The target is a DUF3841 domain-containing protein from Acetoanaerobium. Its binding site combines helices, loops and strands, with hydrophobic side chains lying among charged ones. Every structure and binding outcome here comes from computation, not experiment.

Target sequence: MKDTVTLWTRQDKRILEVLESKGRFIMDSAHIEEKQMDIAQYYLKLYNWFSDRASSHVERPSDVKYPIWCSISEEYMLRKTEDTVVLKLEVPRKNVIYFNGGRWDMVLNHMYIPRDEEDDRAFKLELKNRGINNSFTLVDGPNANFYPDLKRKIIASWDRVFEIEDWNDIFTLQANIWEIPSKWILEIEK

Starting 63-residue minibinder: MDREKMRREVRKKVRFVIEELNLDLSDEEEEEIVEELVEIAEENGLDYKEVFAFIKFVIASYL

Folding the sequences together gives this model.
């Protein structure tokens, strides 16, 4: 078994200057903070949550705050655009953070991640029985202070993003890494 | 991805969120949300998979 895996990542063309000058790329939050301040704070909270939880699965370098999103499949990777490049990487298996992309989408929308369909129905029935029309405001809205048990339950469910049930499901399985050293780059599609 | 394909994929994700969270939004509001998300994607160079993170934030302005 190889001790490396092949990953693909689409990045801003400007990463090439960083790789040439510093030999290493790490993700920077400055772009998010500049674009839309309200959205940036929402993103940064969840990116911080993901980074903190992911660090227990793969040790995070001391100078890294956010991971870099990659694809495990050439067939389903993000395609190059005019302002981006696609990097094909050979990465040591121990440096890869595997997670469920569909569940990450649920975290991004403050949704409860059920263990299974029965748990999903039970959670929705619990909301109905407590007179809660929807869970939209349970994590960061007005209901968050009135139902702290539900808020904790929802956030606790987000660790399921790292539980991989089907390693062959290349539509939902995603991979992140903390950094891109130049030595990991096999190809650059410009 | 052309704009129409982006729009179709974003609409699927928006509808999923609306239905899953049981939100009371009209078809017209759904359409406005979808258009705003497509604009965010174009402005920031995002694929439809990347824009999914903005859905709750955009929806909040309609609630």
């Amino acid at each position: 078994m190889k001790d490396t895996v092949t990953l693909w990542t689409r990045q801003d063309k400007r990463i090439l200057e960083v790789l040439e000058s510093k030999g290493r790329f790490i993700m920077d939050s400055a772009h998010i903070e500049e674009k839309q301040m309200d959205i940036a704070q929402y993103y940064l909270k969840l990116y911080n949550w993901f980074s903190d939880r992911a660090s227990s699965h793969v040790e995070r370098p001391s100078d890294v705050k956010y991971p870099i999103w990659c694809s495990i499949s050439e067939e389903y990777m993000l395609r190059k655009t005019e302002d981006t490049v696609v990097l094909k990487l050979e990465v040591p298996r121990k440096n890869v953070i595997y997670f469920n992309g569909g569940r990450w989408d649920m975290v991004l929308n403050h949704m409860y991640i059920p263990r299974d369909e029965e748990d999903d129905r039970a959670f929705k029935l619990e909301l109905k029985n407590r007179g809660i029309n929807n869970s939209f405001t349970l994590v960061d809205g007005p209901n968050a202070n009135f139902y702290p048990d539900l808020k904790r339950k929802i956030i606790a469910s987000w660790d399921r993003v790292f539980e991989i049930e089907d390693w062959n499901d290349i539509f939902t399985l995603q991979a992140n890494i903390w950094e891109i050293p130049s030595k990991w780059i096999l190809e650059i599609e410009k | 991805m052309d704009r129409e394909k982006m729009r179709r994929e974003v609409r699927k994700k928006v509808r999923f969120v609306i239905e899953e969270l049981n939100l009371d939004l009209s078809d017209e509001e759904e359409e406005e949300i979808v258009e705003e998300l497509v604009e965010i994607a174009e402005e920031n160079g995002l694929d439809y998979k990347e824009v999914f993170a903005f859905i709750k934030f955009v929806i909040a302005s309609y609630l």

The binder starts out leaning on its first and third helices. Its Phe16, Glu20 and Leu21 rest against target Met111, while Leu21, Leu23, Lys56, Ile59, Ala60 and Leu63 gather around target Phe136. Binder Phe54 and Phe57 cover target Ile39, and binder Lys13 pairs with target Asp105.

Q: In which direction does Glu20Gln push predicted binding?

A: Upward. In the first helix, Glu20 forms a salt bridge with target Lys124 but sits near the negative target Asp120. Neutral glutamine keeps the Met111 contact and hydrogen-bonds to Asp120, so relief of repulsion probably outweighs the lost bridge. This design becomes the running best.

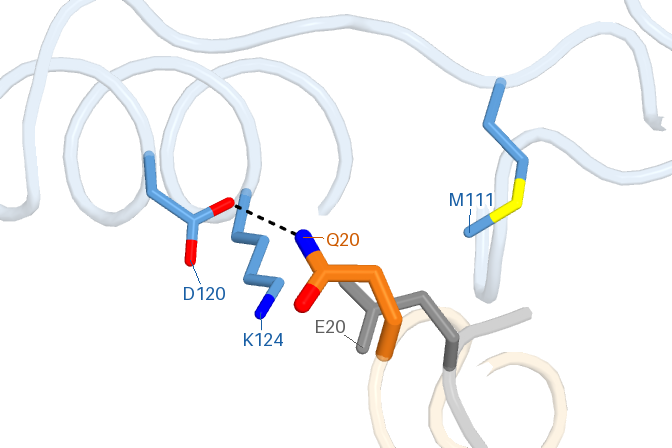
Glu20Gln, with the old side chain gray, the new one orange, and target Met111, Asp120 and Lys124 blue. Each close-up shows one of several predicted models, with close polar atoms joined by dashes; a bond that most other predictions lack is treated as absent in the text.

Q: Is the binder predicted to be worse after Ala60Phe than the running best is?

A: Yes, far worse. The small third-helix alanine fits against target Phe136, whereas phenylalanine loses that contact and only grazes target Thr137. The ring seems too bulky for the spot, and alanine stays.

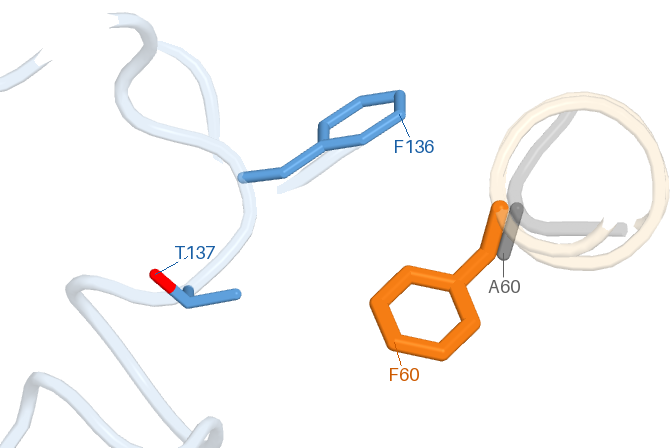
Ala60Phe beside target Phe136 and Thr137.

Q: Suppose someone swaps in Lys13Ala+Gln20Val+Glu50Ala+Phe52Tyr. Is that an upgrade for modelled binding?

A: No, a large downgrade, and no reliable complex emerges. The replacements remove side chains that form salt bridges with target Asp105 and Lys35 and a hydrogen bond with target Asp120. Those losses may matter, but no single replacement can be blamed.

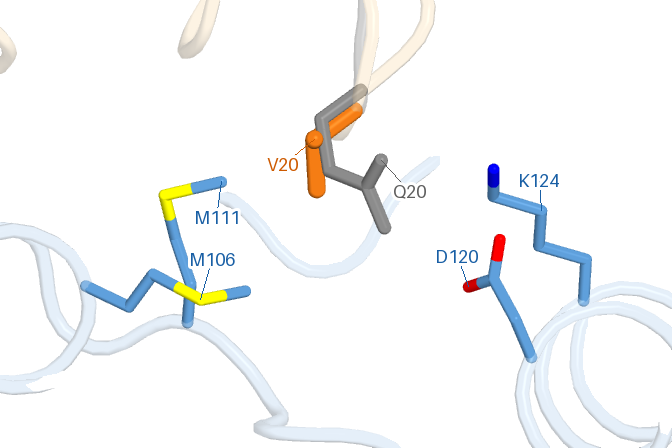
Gln20Val, laid onto the earlier design's pose, near target Met111, Asp120 and Lys124.

Q: Is Leu21Ala+Asn44Tyr+Lys49Glu+Phe54Tyr predicted to strengthen or weaken binding?

A: It is predicted to weaken it. Binder Ala21 only brushes target Met111 and Phe136, where leucine sits snugly, and binder Glu49 loses lysine's hydrogen bond to target Gln174. Together these losses plausibly outweigh a new bond from binder Tyr54 to the backbone of target Gln36.

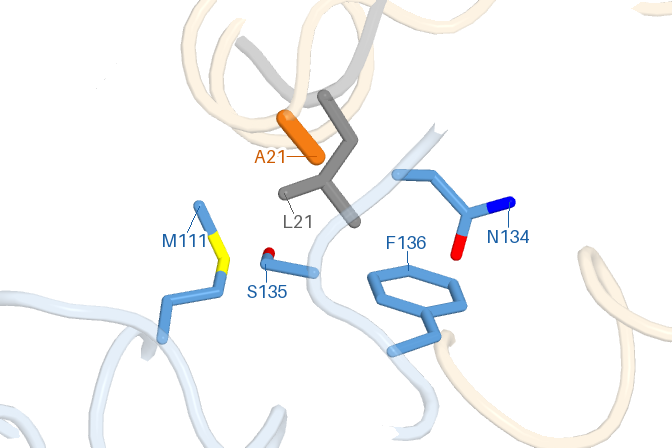
Leu21Ala with target Met111, Asn134, Ser135 and Phe136.

Q: Is the Leu21His design expected to bind the target worse?

A: No, better. Histidine preserves this first-helix position's contacts with target Met111 and Phe136, and adds hydrogen bonds to target Ser135 and the backbone of Asn109 and Phe136. A ring with polar nitrogens apparently suits a spot lined with both greasy side chains and backbone groups. His21 joins Gln20 in the running best.

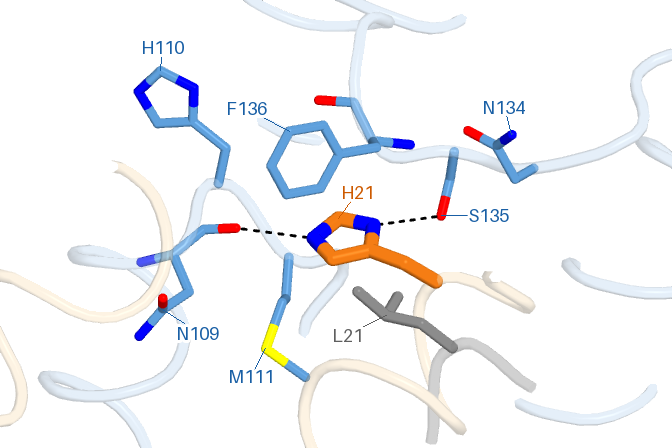
Leu21His among target Asn109, Met111, Ser135 and Phe136.

Q: In which direction does Val17Met+Ala53Ser+Phe54Glu+Ile59Tyr push computed binding?

A: Sharply downward, leaving the binder without a dependable placement. All the old side chains are nonpolar: binder Val17 meets target Asn109, Ala53 meets target Tyr43 and Leu108, Phe54 meets target Met37 and Ile39, and Ile59 meets target Phe136. Added bulk, polarity and charge may jointly spoil that fit.

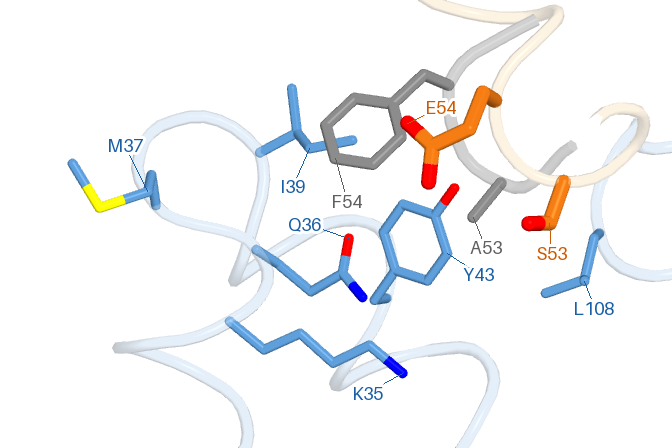
Ala53Ser+Phe54Glu near target Met37, Ile39, Tyr43 and Leu108.

Q: Does Phe16Trp make a worse predicted binder than the running best?

A: Yes, it does. Tryptophan still lies against target Met106 and Met111 and also reaches Asp105, but binder Gln20 loses its hydrogen bonds to target Asp120 and Lys124. The larger ring may unsettle its neighbours along the first helix.

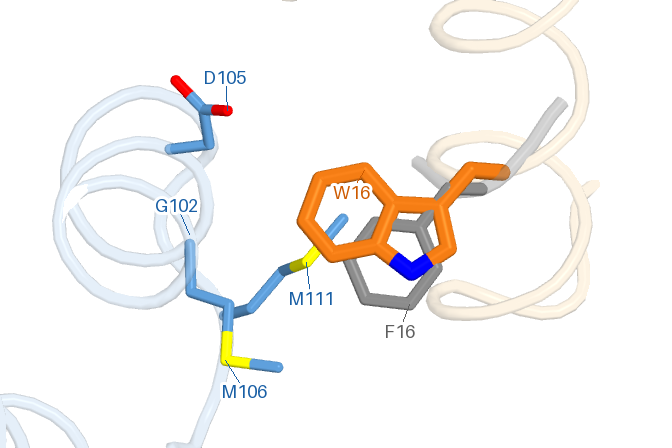
Phe16Trp beside target Asp105, Met106 and Met111.

Q: Suppose Lys49Arg is swapped in. Is that an upgrade for predicted binding?

A: No, more of a wash. Either positive side chain donates a hydrogen bond to the backbone of target Tyr76, which probably makes them interchangeable. Elsewhere a backbone bond to target Asn109 appears and the salt bridge to target Asp105 disappears. Lysine stays.

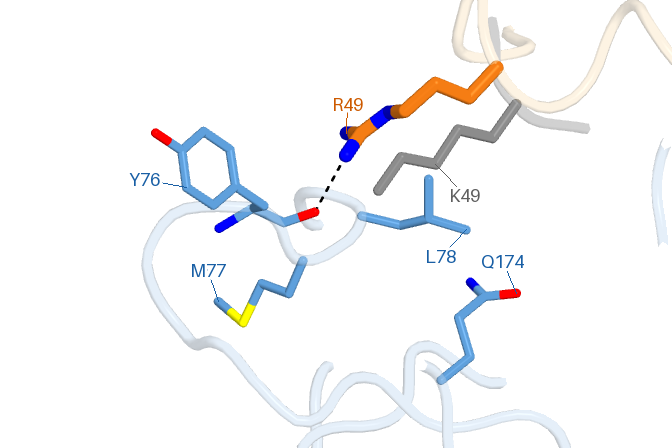
Lys49Arg with target Tyr76, Leu78 and Gln174.

Q: Is Lys56Ser predicted to strengthen or weaken binding to the target?

A: It is predicted to weaken it greatly, and the complex can no longer be modelled with confidence. From the third helix, Lys56 lies along target Tyr42, Asn109, His110 and Phe136 and forms a salt bridge with Asp140. Serine is presumably too short to span that surface.

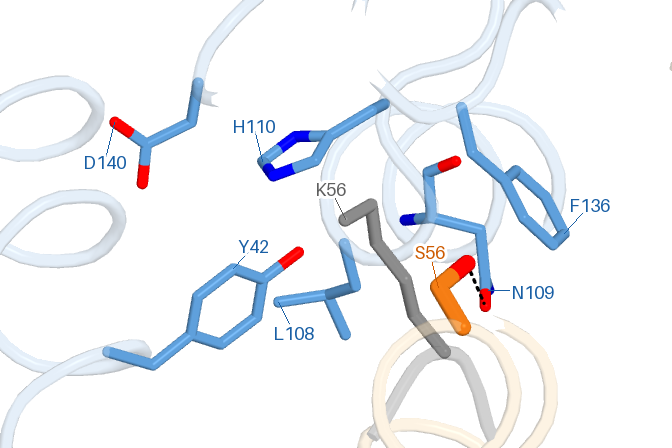
Lys56Ser among target Tyr42, Asn109, His110, Phe136 and Asp140.

Q: Is the Phe16Asp+Phe54Met+Phe57Ile+Ile59Val design expected to bind worse?

A: Yes, much worse. Binder Asp16 loses target Met106 and scarcely reaches Met111, while binder Met54 keeps target Ile39 but loses target Met37. The other replacements retain their partners. A charge facing methionines is a plausible culprit, though this design does not isolate it.

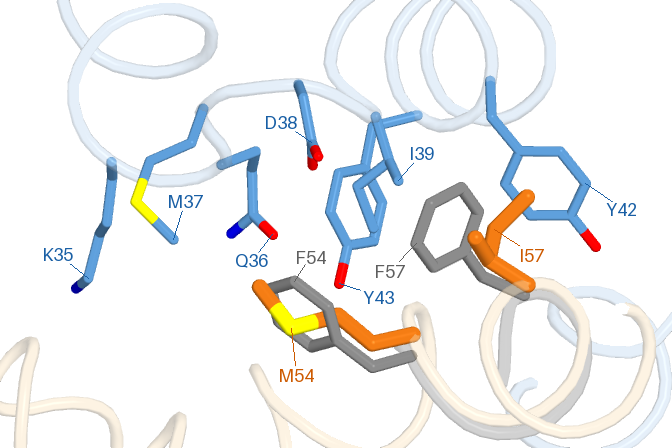
Phe54Met+Phe57Ile near target Met37, Ile39 and Tyr43.

Q: In which direction does Asp2Ser+Phe52Lys+Phe54His+Phe57Pro push modelled binding?

A: Upward. Along the binder's third helix, Lys52 adds a salt bridge to target Asp105, His54 hydrogen-bonds to target Gln36 while still covering target Ile39, and Pro57 touches target Ile39 and Tyr42. Binder Ser2 makes no lasting contact. Better polar matching may explain the gain, but the credit belongs to the set, and all four enter the running best.

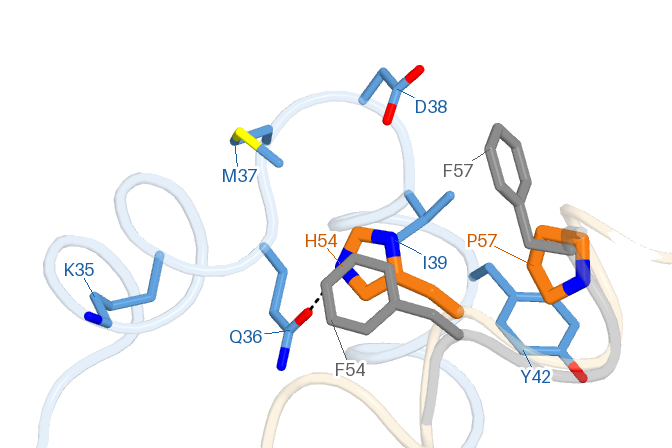
Phe54His+Phe57Pro with target Gln36, Ile39 and Tyr42.

Q: Is the binder predicted to be worse after His21Leu than the running best is?

A: Yes, it is. Leucine still contacts target Met111 and Phe136, but the hydrogen bonds to target Asn109, Ser135 and Phe136 vanish. This reversal supports the idea that histidine's advantage lies in its polar ring.

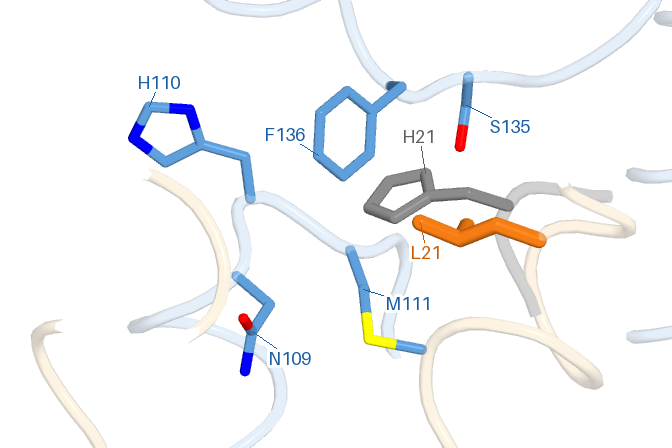
His21Leu beside target Asn109, Met111, Ser135 and Phe136.

Q: Suppose someone swaps in Phe16His+Ala53Met+Ile55Val+Ala60Ile. Is that an upgrade for computed binding?

A: No, a steep downgrade, with no trustworthy bound arrangement. The binder's alanines sit against target Tyr43 and Phe136, where larger residues may not fit, and histidine offers target Met106 and Met111 a less hydrophobic ring. These possible causes cannot be separated.

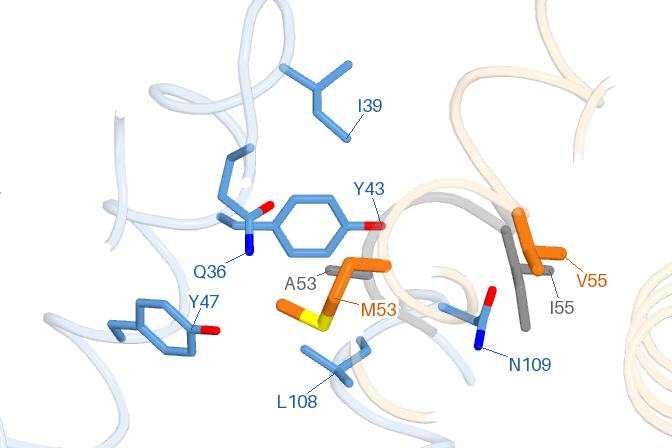
Ala53Met+Ile55Val near target Tyr43, Leu108 and Asn109.

Q: Is Gly45Leu predicted to strengthen or weaken binding?

A: Neither; predicted binding stays about the same. This binder loop residue hydrogen-bonds to target Lys35 through its backbone, which leucine also does. The added side chain appears to offer little, and glycine stays.

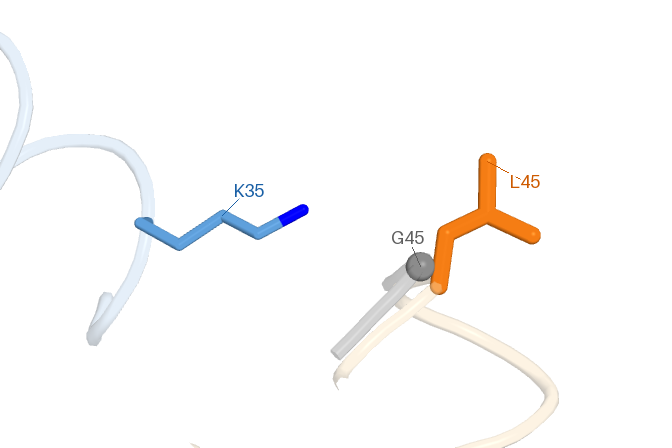
Gly45Leu beside target Lys35.

Q: Is the Lys56Tyr design expected to bind the target worse?

A: No, about equally. Tyrosine covers target Tyr42, Asn109, His110 and Phe136 as lysine does, trading the Asp140 salt bridge for a hydrogen bond to His110. Set beside the serine result, this suggests that reach matters more than charge. Lysine stays.

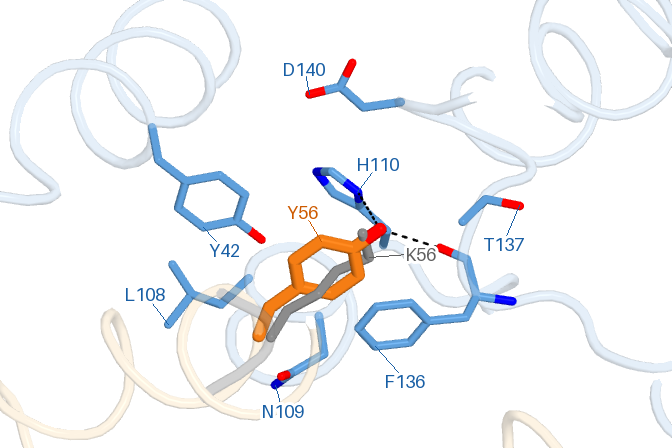
Lys56Tyr among target Tyr42, Asn109, His110, Phe136 and Asp140.

The overall best design carries Asp2Ser+Glu20Gln+Leu21His+Phe52Lys+Phe54His+Phe57Pro. It is predicted to bind far better than the start, through a confidently modelled interface.

Final sequence: MSREKMRREVRKKVRFVIEQHNLDLSDEEEEEIVEELVEIAEENGLDYKEVKAHIKPVIASYL

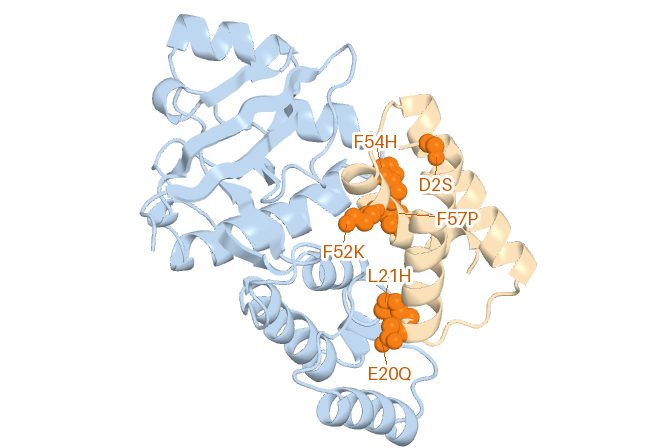
The whole final complex, with the target pale blue, the binder pale orange, and side chains that differ from the start as orange spheres.

On the binder's first helix, the predictions favor phenylalanine at 16 against target Met106 and Met111, neutral glutamine at 20 near target Asp120 and Lys124, and histidine at 21 to hydrogen-bond with the target loop around Ser135.

On the third helix, they favor a long side chain at 56, either lysine or tyrosine, and a small alanine at 60 within the hydrophobic cluster around target Phe136. Binder Lys52 facing target Asp105, with His54 and Pro57 over target Ile39, is supported only as a group.

The changes to avoid are shortening position 56 to serine, putting a large ring at 60, enlarging 16 to tryptophan, and returning to glutamate at 20 or leucine at 21. Acidic residues at 16 or 54 and anything larger than alanine at 53 also look unfavorable, although that evidence comes only from combined replacements.